Client: The target is PTS sugar transporter subunit IIA from a Verrucomicrobiota bacterium.

Target sequence: MNRKAVELLRSATFISKLGAPSILDGIEKMLAAVAGNPAVLDLNSFRRAVLERQKMNPPFAPSGVAFPHARTDAVQALVVGVATLASPLPADAINIRLMFLIGIPKTATQEYLELMSFLTRNLRTPSAVEELCRITDKDQFLGALAAS

Starting minibinder: NMSEPDKVMEVGFGLRLFDGTGKHMTPGRAARYRASIVAMIDELPPDNRAEARRELARVDAELAR

Predicted complex (target, then binder):
């Protein structure tokens, strides 16, 4: 059942057609957009953790999705941001069109992995991702994502 | 460097990404991605490593279908 994943995404910050010249710039803009979420205890620490994780093995799906994330004590609950990009950004022979920023407290690893199972199963192909990225309304986006 | 709980989480992420999208990778990319997951699995404590290897075997079987 996808109910938990969809509930988490309903509370997520959603940005349609995010303009960014690079993946790192996109991550910074998404961090700014989630900064008001009360689960964010320390934005600078969250930012640093995400950027450090990004340097290691950048979390990109071949379908065109980036999953910038960090397990960090800088958040007290799962923090999720979703952005469709105004223009695709090339990264490692993949055109990134969709980004999920995720902050994970140590108590929410299982919730995170359930969310990832849902996302990776529903975002398997470039065409599925491209269809979703045409949707600018959050509720319609989530409905289409859950039906994928 | 990563703590043990962070490594467990990252292996879980890698396995889910591979399970969900591995059929859509080229064979070369799939092989390199799988190898990076195995490298992380080898760094886990024994119980977590055994569980991760069972999960990888299930993913491999699904992708071979």

Consultant: Every structure and every effect on binding discussed here comes from computation, not from measurement.

Client: What happens with Glu10Asn/Ser36Thr in the binder?

Consultant: The pair is predicted to be very harmful. In the starting design, our reference, Glu10 on helix 1 forms a salt bridge with target Arg53 and a hydrogen bond to target His69, while Ser36 on helix 2 only grazes target Asn57. The mutant cannot be placed reliably on the target. A shorter, neutral asparagine would give up the salt bridge, although the two mutations cannot be judged separately.

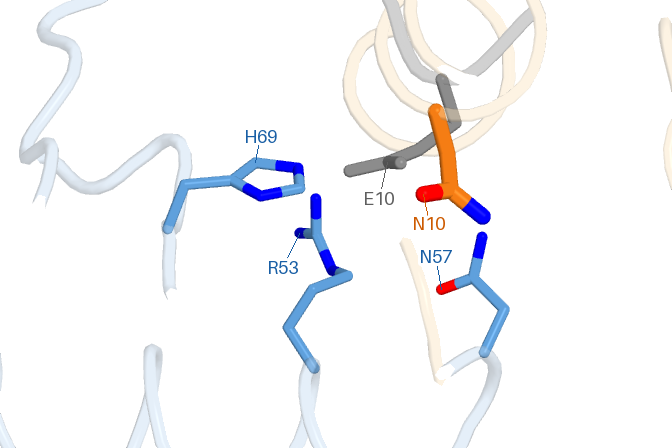
Glu10Asn near target Arg53, Asn57 and His69, with the old side chain in gray, the new one in orange and target residues in blue. Only one of the repeated predictions is pictured each time, with dashes for its possible hydrogen bonds; only those that persist from model to model count as bonds in the text.

Client: How about Arg16Gln, further along the binder's first helix?

Consultant: It is predicted to destabilize the complex severely. Arg16 lies against target Leu113 and hydrogen-bonds to that residue's backbone and to target Ser117, while its own backbone bonds to target Thr120. With glutamine, no dependable bound arrangement emerges. Arginine's reach and hydrogen-bond donors probably both matter.

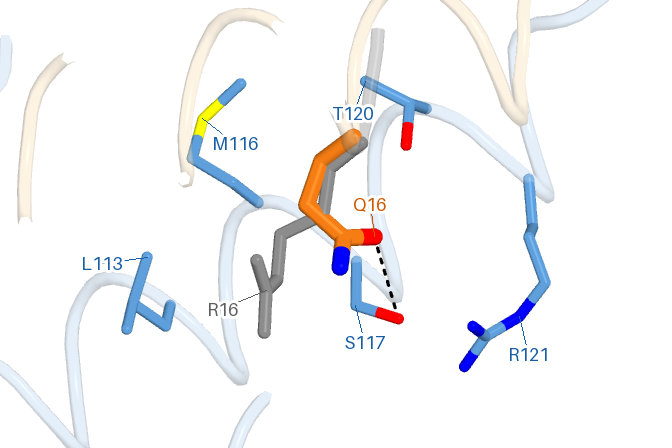
Arg16Gln with target Leu113, Met116, Ser117, Thr120 and Arg121.

Client: And Glu10Lys on its own?

Consultant: That mutant is far inferior by the score, and its position on the target is uncertain. Lysine puts a positive charge where glutamate pairs with target Arg53, so attraction plausibly turns into repulsion.

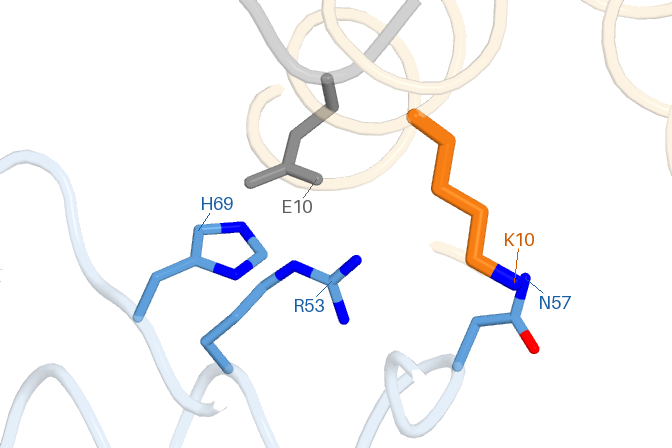
Glu10Lys laid onto the earlier design's pose, beside target Arg53, Asn57 and His69.

Client: What does Asp19Trp do in helix 1?

Consultant: It is predicted to improve binding greatly, and this mutant becomes the reference. Asp19 only brushes target Arg124, and tryptophan makes similarly faint contact with target Arg121 and Arg124. Elsewhere, binder Asp6 stops packing against target Arg71, and binder His24 leaves target Thr125. An indole ring can lie favorably against arginine, but such light contacts do not explain so large a gain.

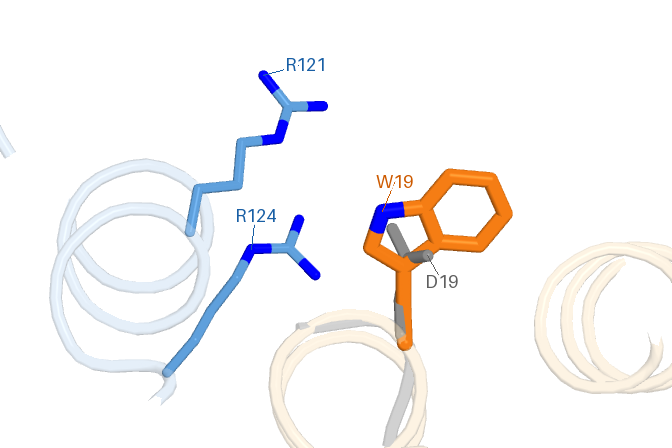
Asp19Trp beside target Arg121 and Arg124.

Client: With Trp19 in place, how does Leu17Ile/Thr21Met fare?

Consultant: Together they are predicted to impair binding badly. In helix 1, Leu17 touches target Ala61 and Thr120, whereas isoleucine keeps only Thr120. Thr21 rests on target Pro62, and methionine also reaches target Ala61, Thr120, Leu123 and Arg124. Meanwhile, the backbone hydrogen bond from binder Gly20 to target Arg124 disappears. The extra bulk may displace the helix, though either mutation could be responsible.

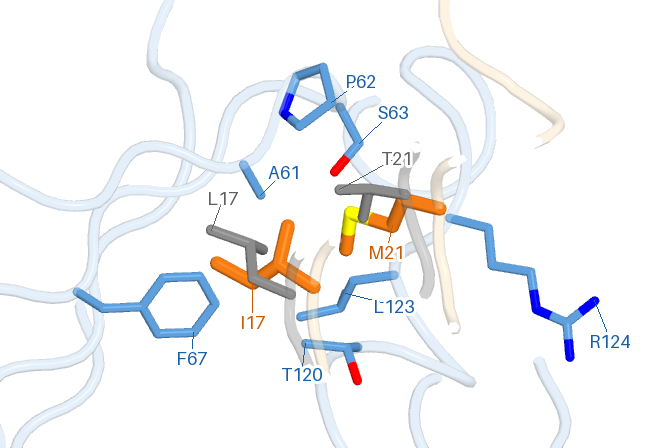
Leu17Ile/Thr21Met among target Ala61, Pro62, Phe67, Thr120, Leu123 and Arg124.

Client: What about His24Phe, at the end of that helix?

Consultant: It is predicted to be harmless, with no real gain, so the reference stands. Histidine rests against target Arg124; phenylalanine keeps that contact and adds target Thr125, while binder Trp19 picks up target Ser117. Either ring seems acceptable here.

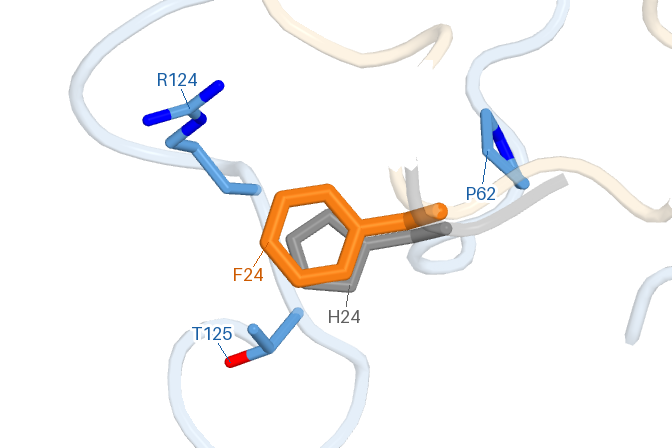
His24Phe with target Pro62, Arg124 and Thr125.

Client: Suppose the binder carries Glu10Gln/Met25Leu?

Consultant: The complex is predicted to be strongly destabilized. In the reference, Glu10 engages target Arg53 and His69, and Met25, in the loop after helix 1, sits on target Pro62. The mutant has no trustworthy placement. Glutamine keeps glutamate's size without its charge, which fits a need for an acid at position 10, but Met25Leu may contribute too.

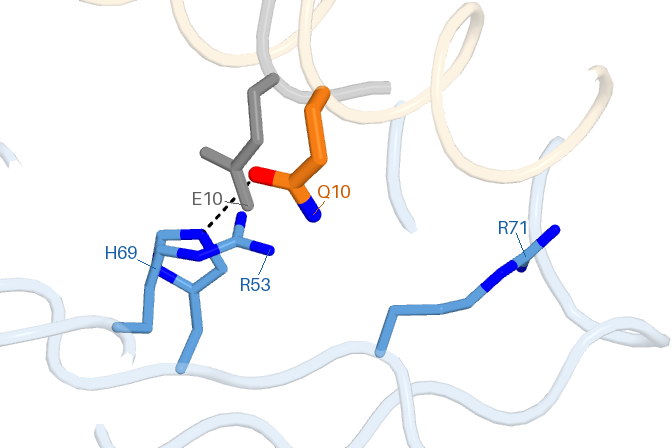
Glu10Gln near target Arg53, His69 and Arg71.

Client: How does Thr21Phe compare with the reference?

Consultant: By the score it is far inferior. Where threonine meets only target Pro62, the ring also reaches target Ala61, Thr120, Leu123 and Arg124. However, binder Leu17 trades target Ala61 and Thr120 for Phe67, and binder Arg16 loses its backbone hydrogen bond to target Thr120. As with methionine, a large side chain here appears to gain contacts at its neighbors' expense.

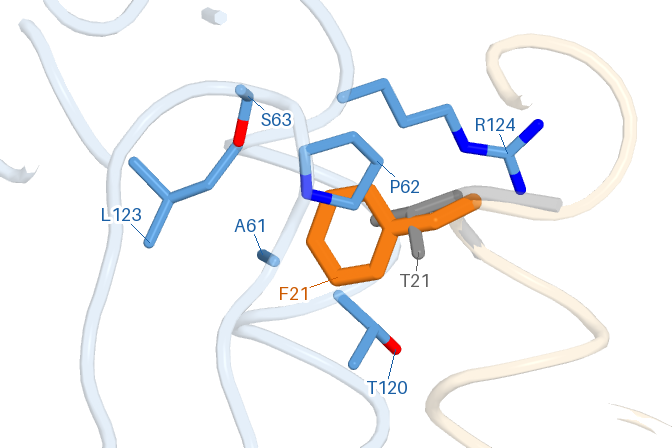
Thr21Phe among target Ala61, Pro62, Ser63, Thr120, Leu123 and Arg124.

Client: What is the prediction for Arg16Leu?

Consultant: It is predicted to be very harmful. Arginine's hydrogen bonds to target Leu113, Ser117 and Thr120 vanish, and leucine merely skims those residues and target Met116. Since glutamine also fares poorly, I infer that this site needs length and hydrogen bonding together.

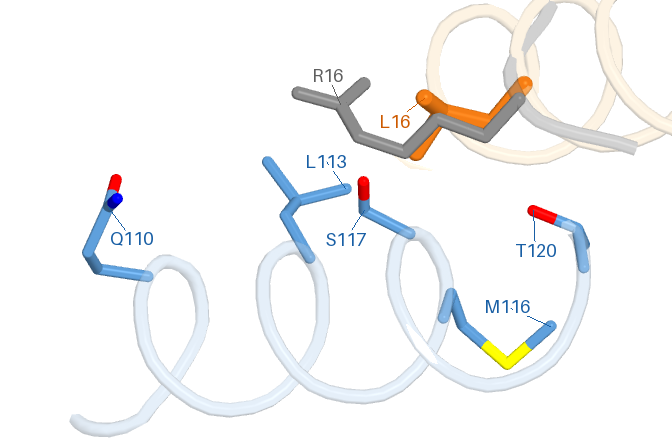
Arg16Leu with target Gln110, Leu113, Met116, Ser117 and Thr120.

Client: And Gly20Trp, also in helix 1?

Consultant: This one is predicted to impair binding. Glycine's backbone hydrogen bond to target Arg124 gives way to tryptophan packing against target Thr120 and Arg121. Binder Arg32 gains a salt bridge with target Asp92, but binder Phe13 loses target Tyr112, and binder Arg16 loses its backbone bond to target Thr120. Having no side chain probably lets glycine bring the helix close.

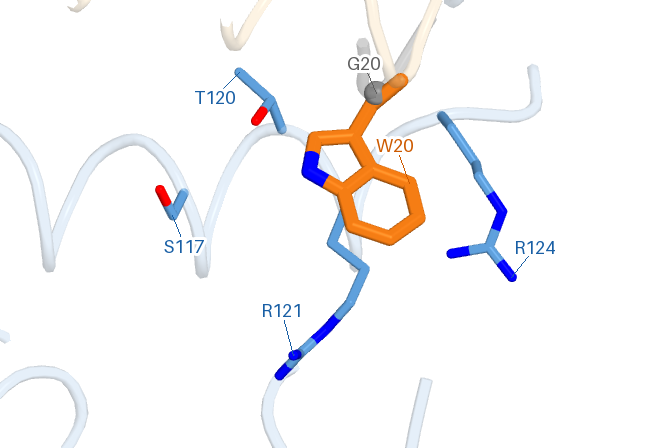
Gly20Trp beside target Ser117, Thr120, Arg121 and Arg124.

Client: What comes of Met25Gln/Arg29His?

Consultant: The mutant is far inferior by the score. Glutamine still rests on target Pro62, as methionine does. On binder helix 2, Arg29 forms a salt bridge with target Asp92, hydrogen-bonds to its backbone and lies against target Ile94. The shorter, mostly neutral histidine keeps only glancing contacts. That loss is a likely cause, though a more polar residue at position 25 could also cost something.

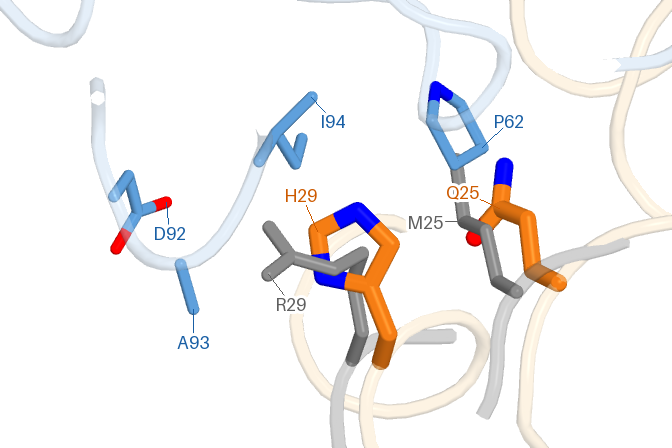
Met25Gln/Arg29His with target Pro62, Asp92, Ala93 and Ile94.

Client: How about His24Phe/Arg58Glu?

Consultant: The combination is predicted to be helpful and becomes the reference, with Trp19 retained. Phe24 again adds target Thr125 to the Arg124 contact, while binder Arg16 stops packing against target Ser117. Position 58, on binder helix 3, has no lasting target contact as either residue. His24Phe alone is neutral, so Arg58Glu seems to matter, by itself or in combination, but the contacts do not show how.

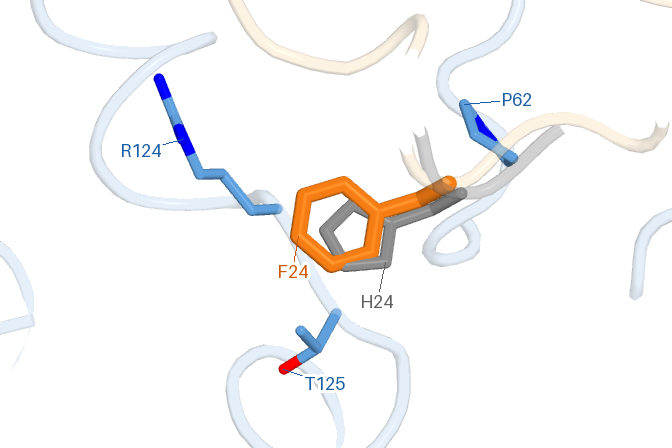
His24Phe beside target Pro62, Arg124 and Thr125.

Client: From that reference, what does Tyr33Leu do in helix 2?

Consultant: It is predicted to be harmless, and is not carried forward. Tyrosine only grazes target Pro59, and leucine makes no persistent contact. Binder Leu17 loses target Thr120, while binder Asp6 and Arg16 gain packing against target Arg71 and Met116, respectively. Position 33 looks peripheral.

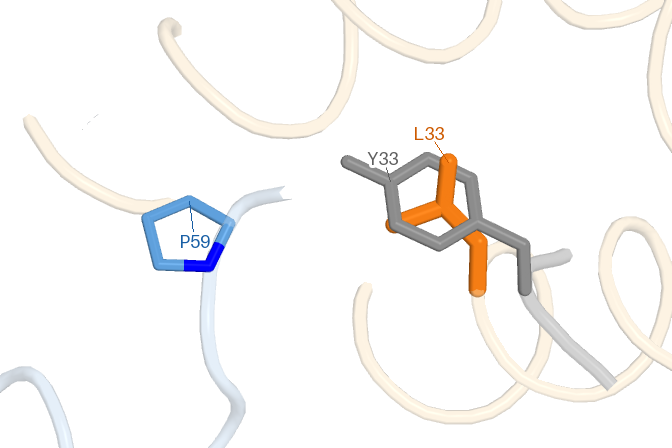
Tyr33Leu near target Pro59.

Client: And Leu17Gln?

Consultant: That is predicted to destabilize the complex greatly. Glutamine keeps target Ala61 and adds a hydrogen bond to the backbone of target Phe60, but loses leucine's contact with target Thr120. The new bond probably cannot repay the cost of taking an amide out of water and into a largely nonpolar spot.

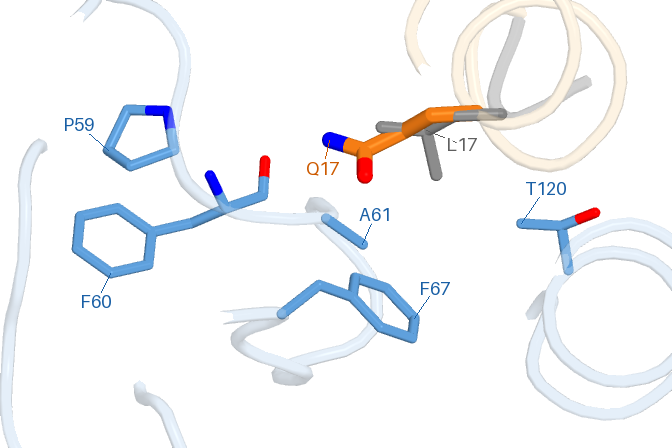
Leu17Gln among target Pro59, Phe60, Ala61, Phe67 and Thr120.

Client: Where does Trp19Asn/Tyr33Leu land?

Consultant: About level by the score, so the reference is unchanged. Trp19 now packs against target Arg121, which asparagine scarcely reaches, and Leu33 again drops the faint contact with target Pro59. Since Tyr33Leu alone is neutral, the indole appears dispensable in this background. The gain from Asp19Trp may therefore owe more to removing aspartate than to adding tryptophan.

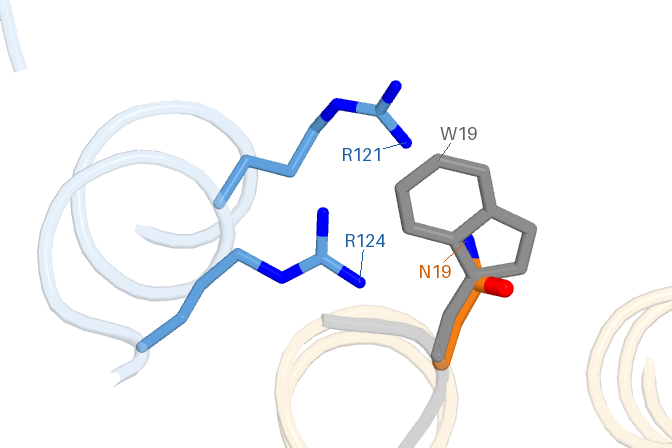
Trp19Asn beside target Arg121 and Arg124.

Client: What happens with Met25Trp in the binder's loop?

Consultant: Binding is predicted to be sharply impaired. Tryptophan lies on target Pro62 just as methionine does, but binder Thr21 loses its own contact with that proline. A rigid, bulky ring may crowd a surface that flexible methionine can share.

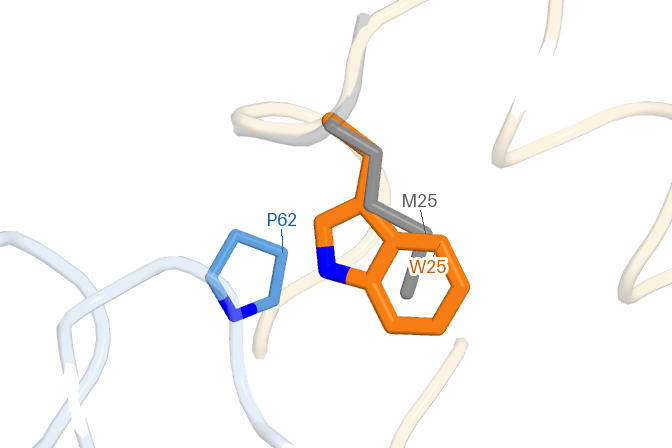
Met25Trp with target Pro62.

Client: How does Asn1Ser/Met40Gln fare?

Consultant: It is predicted to be very harmful, with no reliable bound structure. Neither Asn1, at the binder's tip, nor Met40, on helix 2, touches the target consistently in the reference, so the contacts offer no explanation. Met40 might support the binder's own fold, but that is conjecture, and neither mutation is isolated.

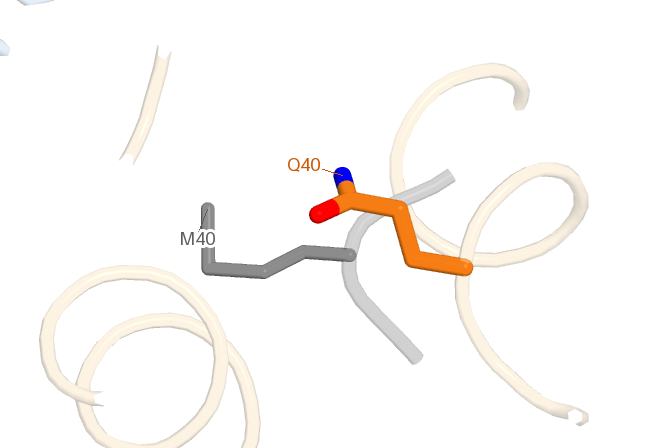
Met40Gln laid onto the earlier design's pose, with no target residue close enough to be drawn.

Client: Which design is best overall?

Consultant: The one carrying Asp19Trp/His24Phe/Arg58Glu. It is far superior to the start by the score, and its interface is predicted with confidence.

Its sequence is: NMSEPDKVMEVGFGLRLFWGTGKFMTPGRAARYRASIVAMIDELPPDNRAEARRELAEVDAELAR

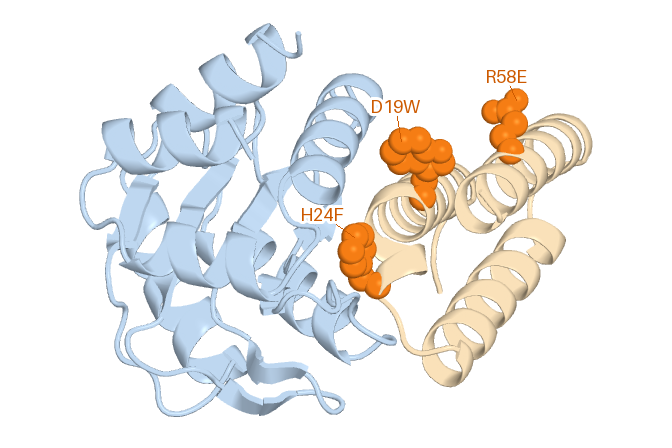
The whole final complex, with the target in pale blue, the binder in pale orange and the side chains that differ from the start as orange spheres.

Client: So what does this target want from a binder?

Consultant: The predictions favor a closely seated first helix with charged anchors. Binder position 10 suits glutamate, facing target Arg53 and His69, and position 16 suits arginine, reaching target Leu113 and Ser117. Arg29 on helix 2 appears to add an anchor at target Asp92, although that evidence comes from a double mutant.

Nonpolar packing accompanies these anchors. Binder Phe13 sits among target Pro59, Phe67, His69, Tyr112 and Met116, and binder Met9 meets target Arg71, Ile104, Thr109 and Tyr112, beside a salt bridge from binder Asp6 to Arg71. Those binder residues are never mutated here, so their importance is inferred from contacts alone. Further along the binder, the predictions favor hydrophobic leucine at 17, glycine at 20, a small residue such as threonine at 21 and flexible methionine at 25. Uncharged tryptophan or asparagine suits position 19, and Phe24 is favored in company with Glu58.

They argue against removing the anchors' charges, making position 17 polar, or adding bulk at 20, 21 or 25, where a larger side chain can touch the target while pulling its neighbors out of contact.